# Fitting a minibinder to a single-stranded DNA binding protein

The target is a single-stranded DNA binding protein from the leotiomyceta, a group of fungi. The binding site is made mostly of beta strands, with a few neighboring loops.

Target sequence: MSSFMLRRALRTSAPIARTFSTSSPRSSFAKMTIVGRLADSPELQATSTGQEVLKYAVGTSSGRGESQKTNWFKVASFLPEGPQREFITSLDKGTLVYVEGEASYSKYSDKDGKEMQSLNLIQTKFEVLSPRKPAQ

Starting binder, 64 residues: QSPLLRLWIDVFTWMFGGEQAADFMREFYRRNSHLLGPSDDDSSEAMARFFVAAMREYLRRYQQ

The site has a hydrophobic patch, formed by target residues V53, V75, A76, F78 and I122, along with polar residues such as Q45, Q51, E102 and S104. The binder meets it with helix 1 and helix 3. The structures are computed rather than measured, as is every verdict on whether a substitution strengthens, weakens or maintains binding. Each design makes one substitution in the binder and is compared with the best design so far.

## The hydrophobic patch and a nearby loop

F51D, in helix 3, is predicted to diminish binding. The phenylalanine rests against the target's F78 and I122, while the aspartate variant cannot be placed on the target with confidence. Burying a negative charge among these oily side chains is probably costly.

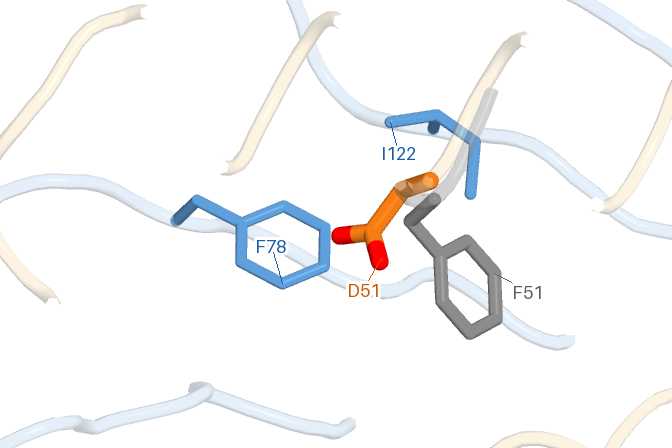
F51D laid onto the earlier pose beside target F78 and I122, with the old side chain in gray, the new one in orange and target residues in blue. In every panel, a dashed line is a polar contact in that particular model; a bond that most other predictions lack is treated as absent in the text.

With G18L, in the loop after helix 1, predicted binding is reduced. The glycine only grazes the target's Y108, and the leucine variant has no reliable binding position. The loop may need glycine's small size or backbone freedom.

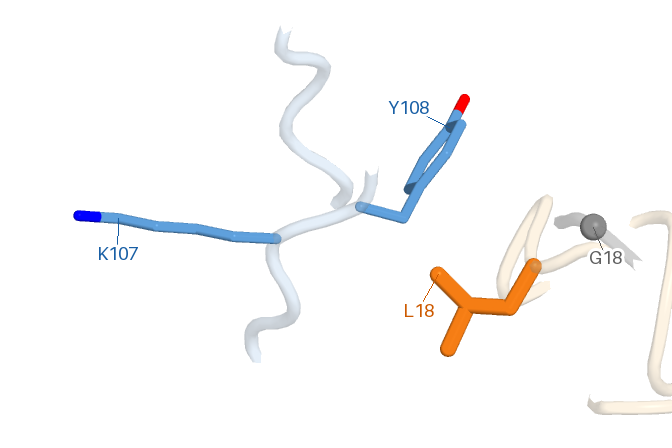
G18L near target K107 and Y108.

The V11Q design is predicted to bind more weakly. Valine on helix 1 sits against the target's V53, and with glutamine the binder's placement becomes uncertain. A longer, polar side chain seems a poor partner for a valine. The starting binder remains the best design so far.

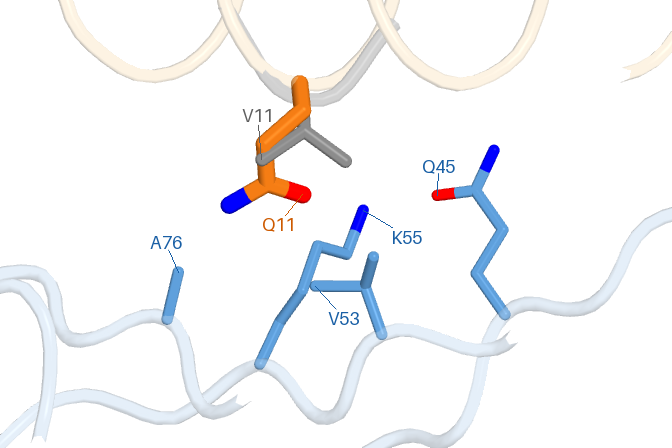
V11Q laid onto the earlier pose, with target Q45, V53, K55 and A76.

## Along the target's strands

L59E, late in helix 3, is predicted to boost binding greatly. Leucine simply leans against the target's S104, whereas glutamate forms a hydrogen bond with it, plausibly a better match for a small polar residue.

Other contacts shift too. Binder S44 and R56 gain hydrogen bonds to the target backbone at F78 and A30, respectively, and binder V52 meets target E102. Meanwhile, binder M55 loses contact with target E102, and binder R56 with target F29. The benefit may therefore be spread along the helix. L59E is carried forward.

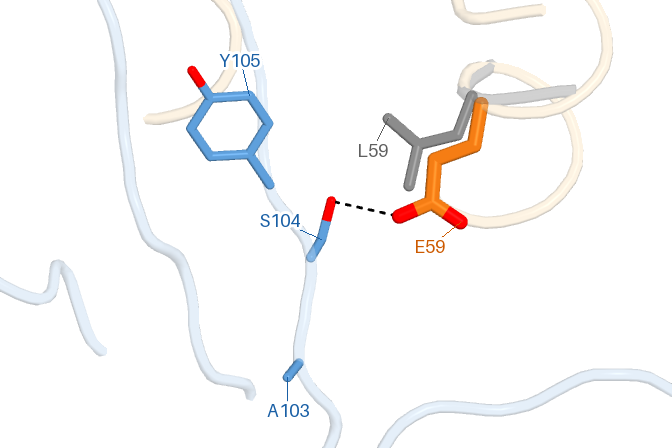
L59E with target A103, S104 and Y105, the old binder laid onto the new pose.

M15H, in helix 1, sharply reduces predicted binding. Methionine nestles among the target's V75, A76, N120 and I122, and its backbone hydrogen bonds to target S106 and S118. Histidine yields no convincing complex, perhaps because a rigid, polar ring cannot follow the path of a flexible, nonpolar chain.

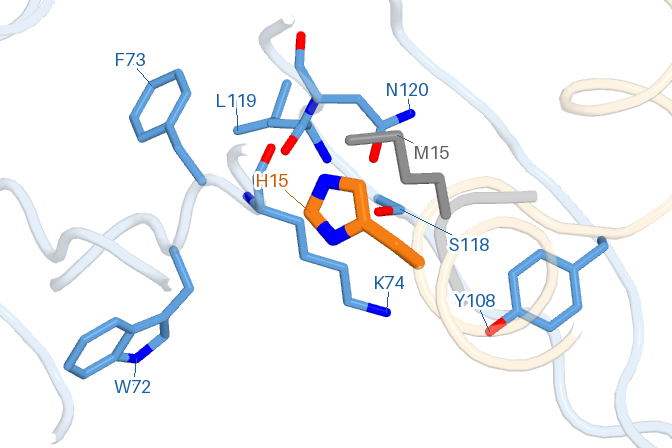
M15H laid onto the earlier pose, with target residues including K74, S118 and N120.

V52Y, in helix 3, is predicted to diminish binding substantially. Tyrosine keeps valine's contacts with the target's E102 and I122 and even adds a hydrogen bond to E102. However, binder M15 loses its contact with target I122 and its backbone bond to target S106, and binder R56 loses its bond to target A30. The larger ring appears to gain locally while disturbing the fit of both helices.

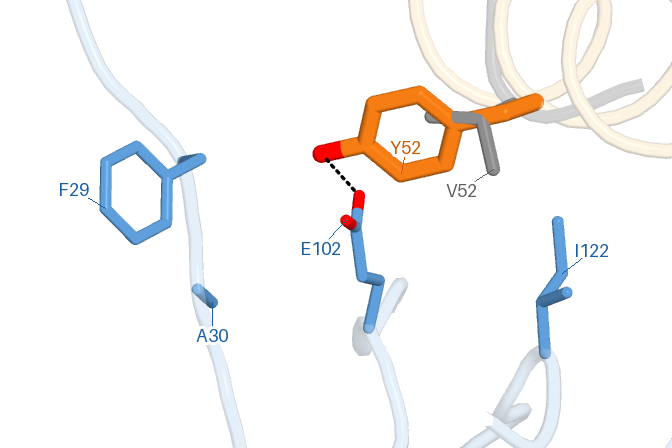
V52Y with target F29, A30, E102 and I122.

The M15S design is predicted to bind far more weakly, and its position on the target is unresolved. Serine is probably too short and polar to replace methionine among the target's V75, A76, N120 and I122. Like histidine, it offers little of the nonpolar surface that this pocket seems to need.

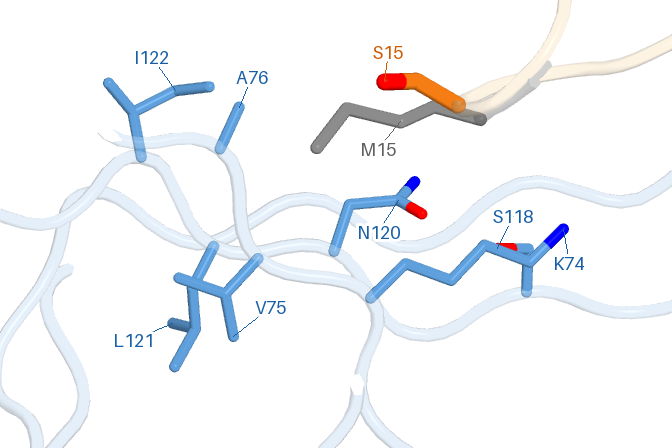
M15S laid onto the earlier pose, with target residues including V75, A76, N120 and I122.

## Around the target's F78 and I122

With W8F, in helix 1, predicted binding is greatly improved. In the best design so far, the tryptophan only brushes the target's F78, but phenylalanine settles against it. Binder M55 also regains contact with target E102, although binder D42 loses a hydrogen bond to target Q51. The smaller aromatic ring may simply fit the space better. W8F is kept alongside L59E.

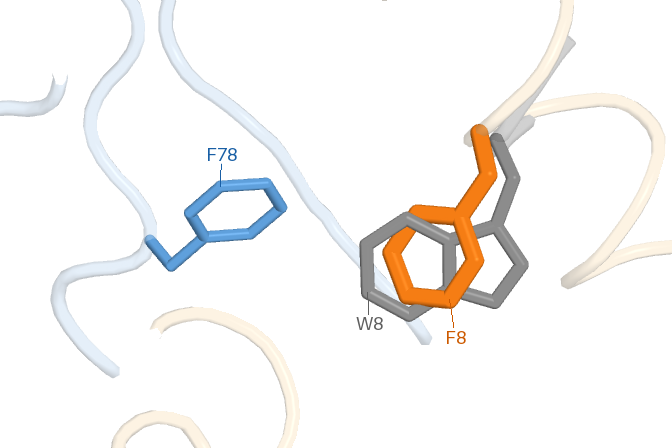
W8F beside target F78.

M15W is predicted to diminish binding severely. Tryptophan retains the contacts with target N120 and I122 and the backbone bond to target S106, but it trades the target's V75 and A76 for K74 and L121. Taken with the histidine and serine designs, this suggests that the pocket favors methionine's slender shape as well as its nonpolar character.

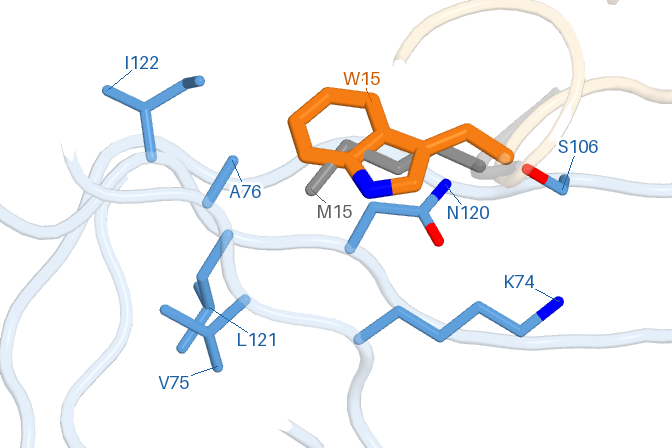
M15W among target K74, V75, A76, S106, N120, L121 and I122.

F51M leaves predicted binding essentially unchanged. Methionine reaches the target's F78 and I122 just as phenylalanine does, though binder M55 slips away from target E102. The contrast with aspartate suggests that this position needs hydrophobic bulk, with or without a ring. The binder keeps F51.

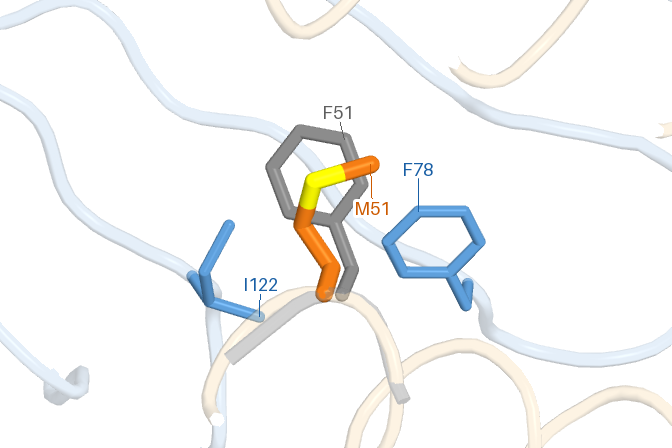
F51M beside target F78 and I122.

## Helix 3 and its flanking loops

With D41H, in the loop before helix 3, predicted binding is about the same. The aspartate has no consistent contact with the target here, while histidine makes a backbone hydrogen bond to target Q51. That bond brings no evident advantage, and the substitution is not kept.

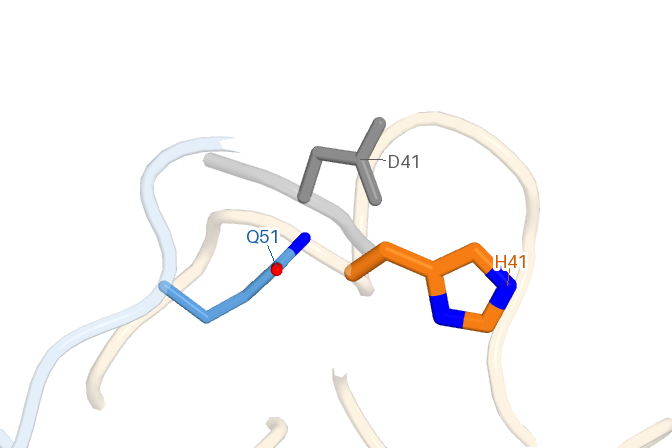
D41H near target Q51.

The R56L design is predicted to bind much more weakly. Arginine, on helix 3, forms a salt bridge with the target's E102, hydrogen bonds to its backbone at A30 and A103, and lies against its F29. Leucine merely skims target S28, and binder E59 also loses its bond to target S104. A short, neutral side chain cannot supply this polar network, which likely explains the drop.

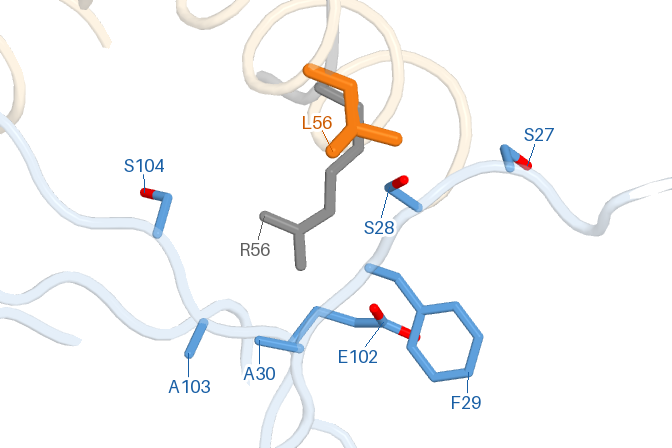
R56L with target residues including S28, F29, A30, E102, A103 and S104.

Q63W, near the binder's C terminus, has little effect on predicted binding. Glutamine touches the target's S106 and hydrogen bonds to its backbone at K107, whereas tryptophan makes no lasting contact. These interactions at the tail apparently contribute little. The glutamine stays.

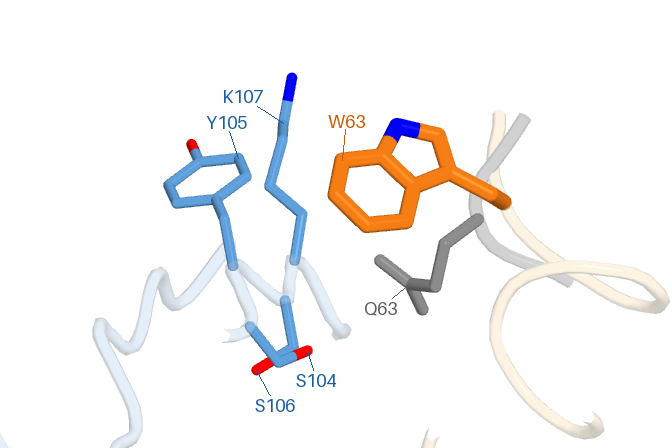
Q63W with target S104, Y105, S106 and K107.

## The ends of helix 1 and the loop facing target Q51

P3H, at the start of helix 1, is predicted to diminish binding. Histidine keeps proline's contact with the target's T47, reaches its T49 and hydrogen bonds to its S48, so the contacts do not explain the loss. One possibility is that proline helps shape the first turn of the helix.

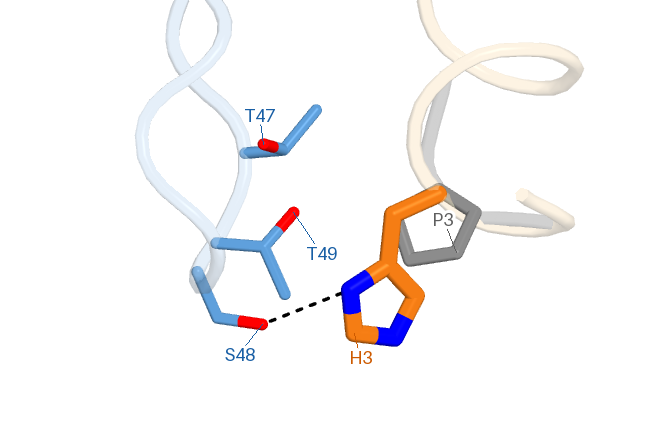
P3H beside target T47, S48 and T49.

The D42P design is predicted to bind more tightly. In the best design so far, this loop aspartate has no stable partner on the target, and proline comes only into light contact with target Q51. So small a contact hardly accounts for the gain. Proline may stiffen the loop, or removing a charge from an acidic stretch of the binder may help. D42P is carried forward.

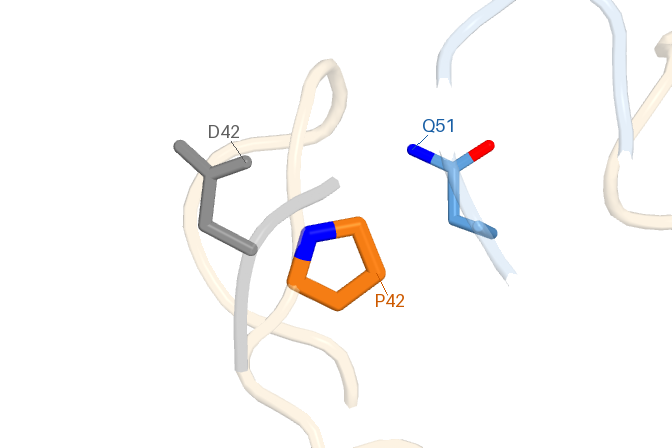
D42P near target Q51, the old binder laid onto the new pose.

Next door, D41N leaves predicted binding roughly unchanged. With P42 in place, the binder's D41 hydrogen bonds to target Q51, and asparagine does the same. The negative charge seems unnecessary for this bond, but removing it offers no clear benefit, so aspartate remains.

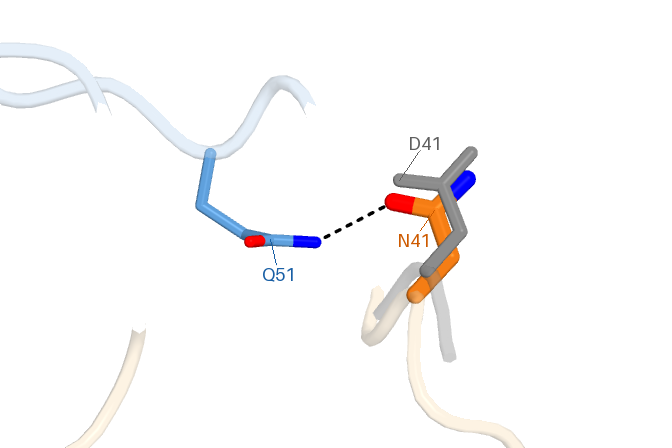
D41N near target Q51.

F16P, at the far end of helix 1, greatly reduces predicted binding. Phenylalanine lies against the target's S106, and no dependable arrangement emerges with proline. Besides removing the aromatic ring, proline takes away a backbone amide hydrogen. Late in a helix, that could distort the turn carrying the binder's W14 and M15.

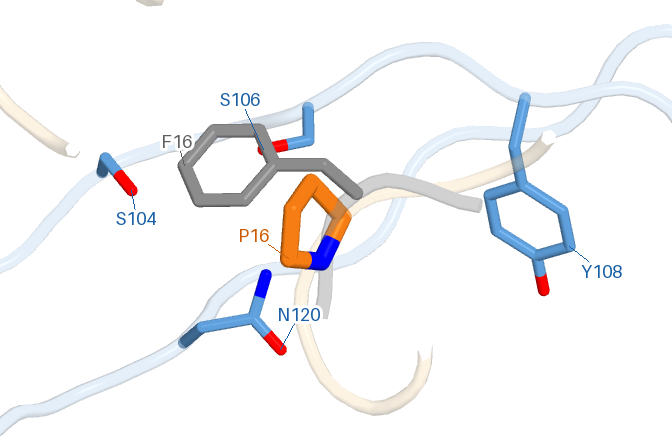
F16P with target S104, S106, Y108 and N120.

With P3T, the binder is predicted to bind more weakly. Threonine touches the target's T47 as proline does, so again the contacts offer no explanation. That both histidine and threonine fall short fits a role for proline's constrained backbone at the start of the helix.

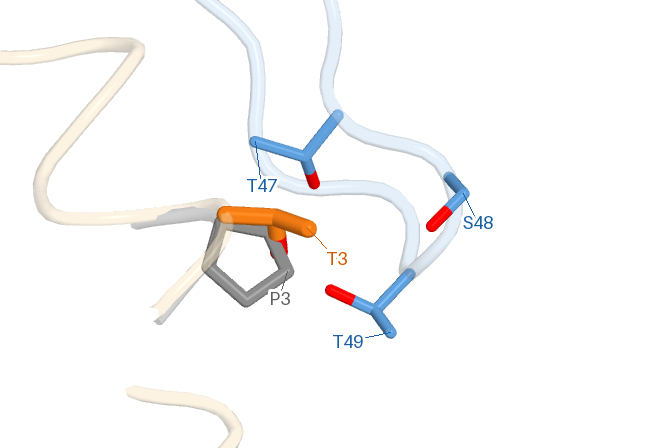
P3T beside target T47, S48 and T49.

## The whole interface

The best design overall combines W8F, D42P and L59E. It is predicted to bind far more tightly than the starting binder, and its interface is modelled with confidence.

Final binder: QSPLLRLFIDVFTWMFGGEQAADFMREFYRRNSHLLGPSDDPSSEAMARFFVAAMREYERRYQQ

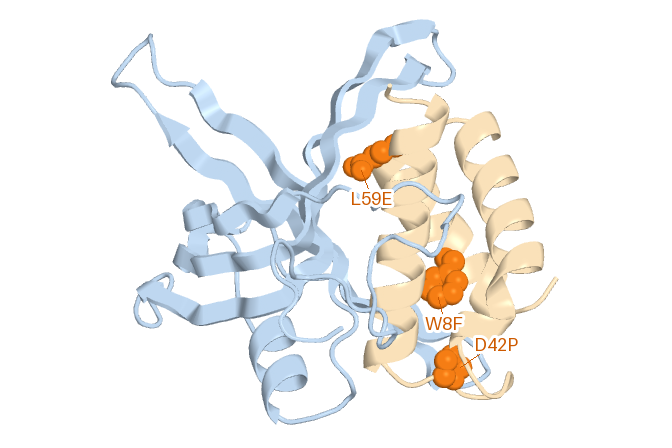
The final complex, with the target in pale blue, the binder in pale orange and the side chains changed by W8F, D42P and L59E as orange spheres.

The predictions favor a binder that covers the hydrophobic patch with nonpolar side chains of matching size. On helix 1, that means phenylalanine at position 8 against target F78, valine at 11 against target V53, and methionine at 15 among target V75, A76, N120 and I122. On helix 3, position 51 takes phenylalanine or methionine, and 52 favors compact valine over tyrosine. Binder L7 and W14 also lie along the target's strands, though no substitution tests them.

Beside the patch, the predictions favor long side chains with polar tips: arginine at binder position 56 for target E102 and the nearby backbone, and glutamate at 59 for target S104. Backbone shape appears to matter too, with proline favored at binder positions 3 and 42 and glycine at 18. Positions 41 and 63 tolerate the replacements tried.

The changes to avoid, by these predictions, are polar or charged side chains at binder positions 11, 15 and 51, bulky rings at 15 and 52, loss of the arginine at 56, and proline in place of the phenylalanine at 16.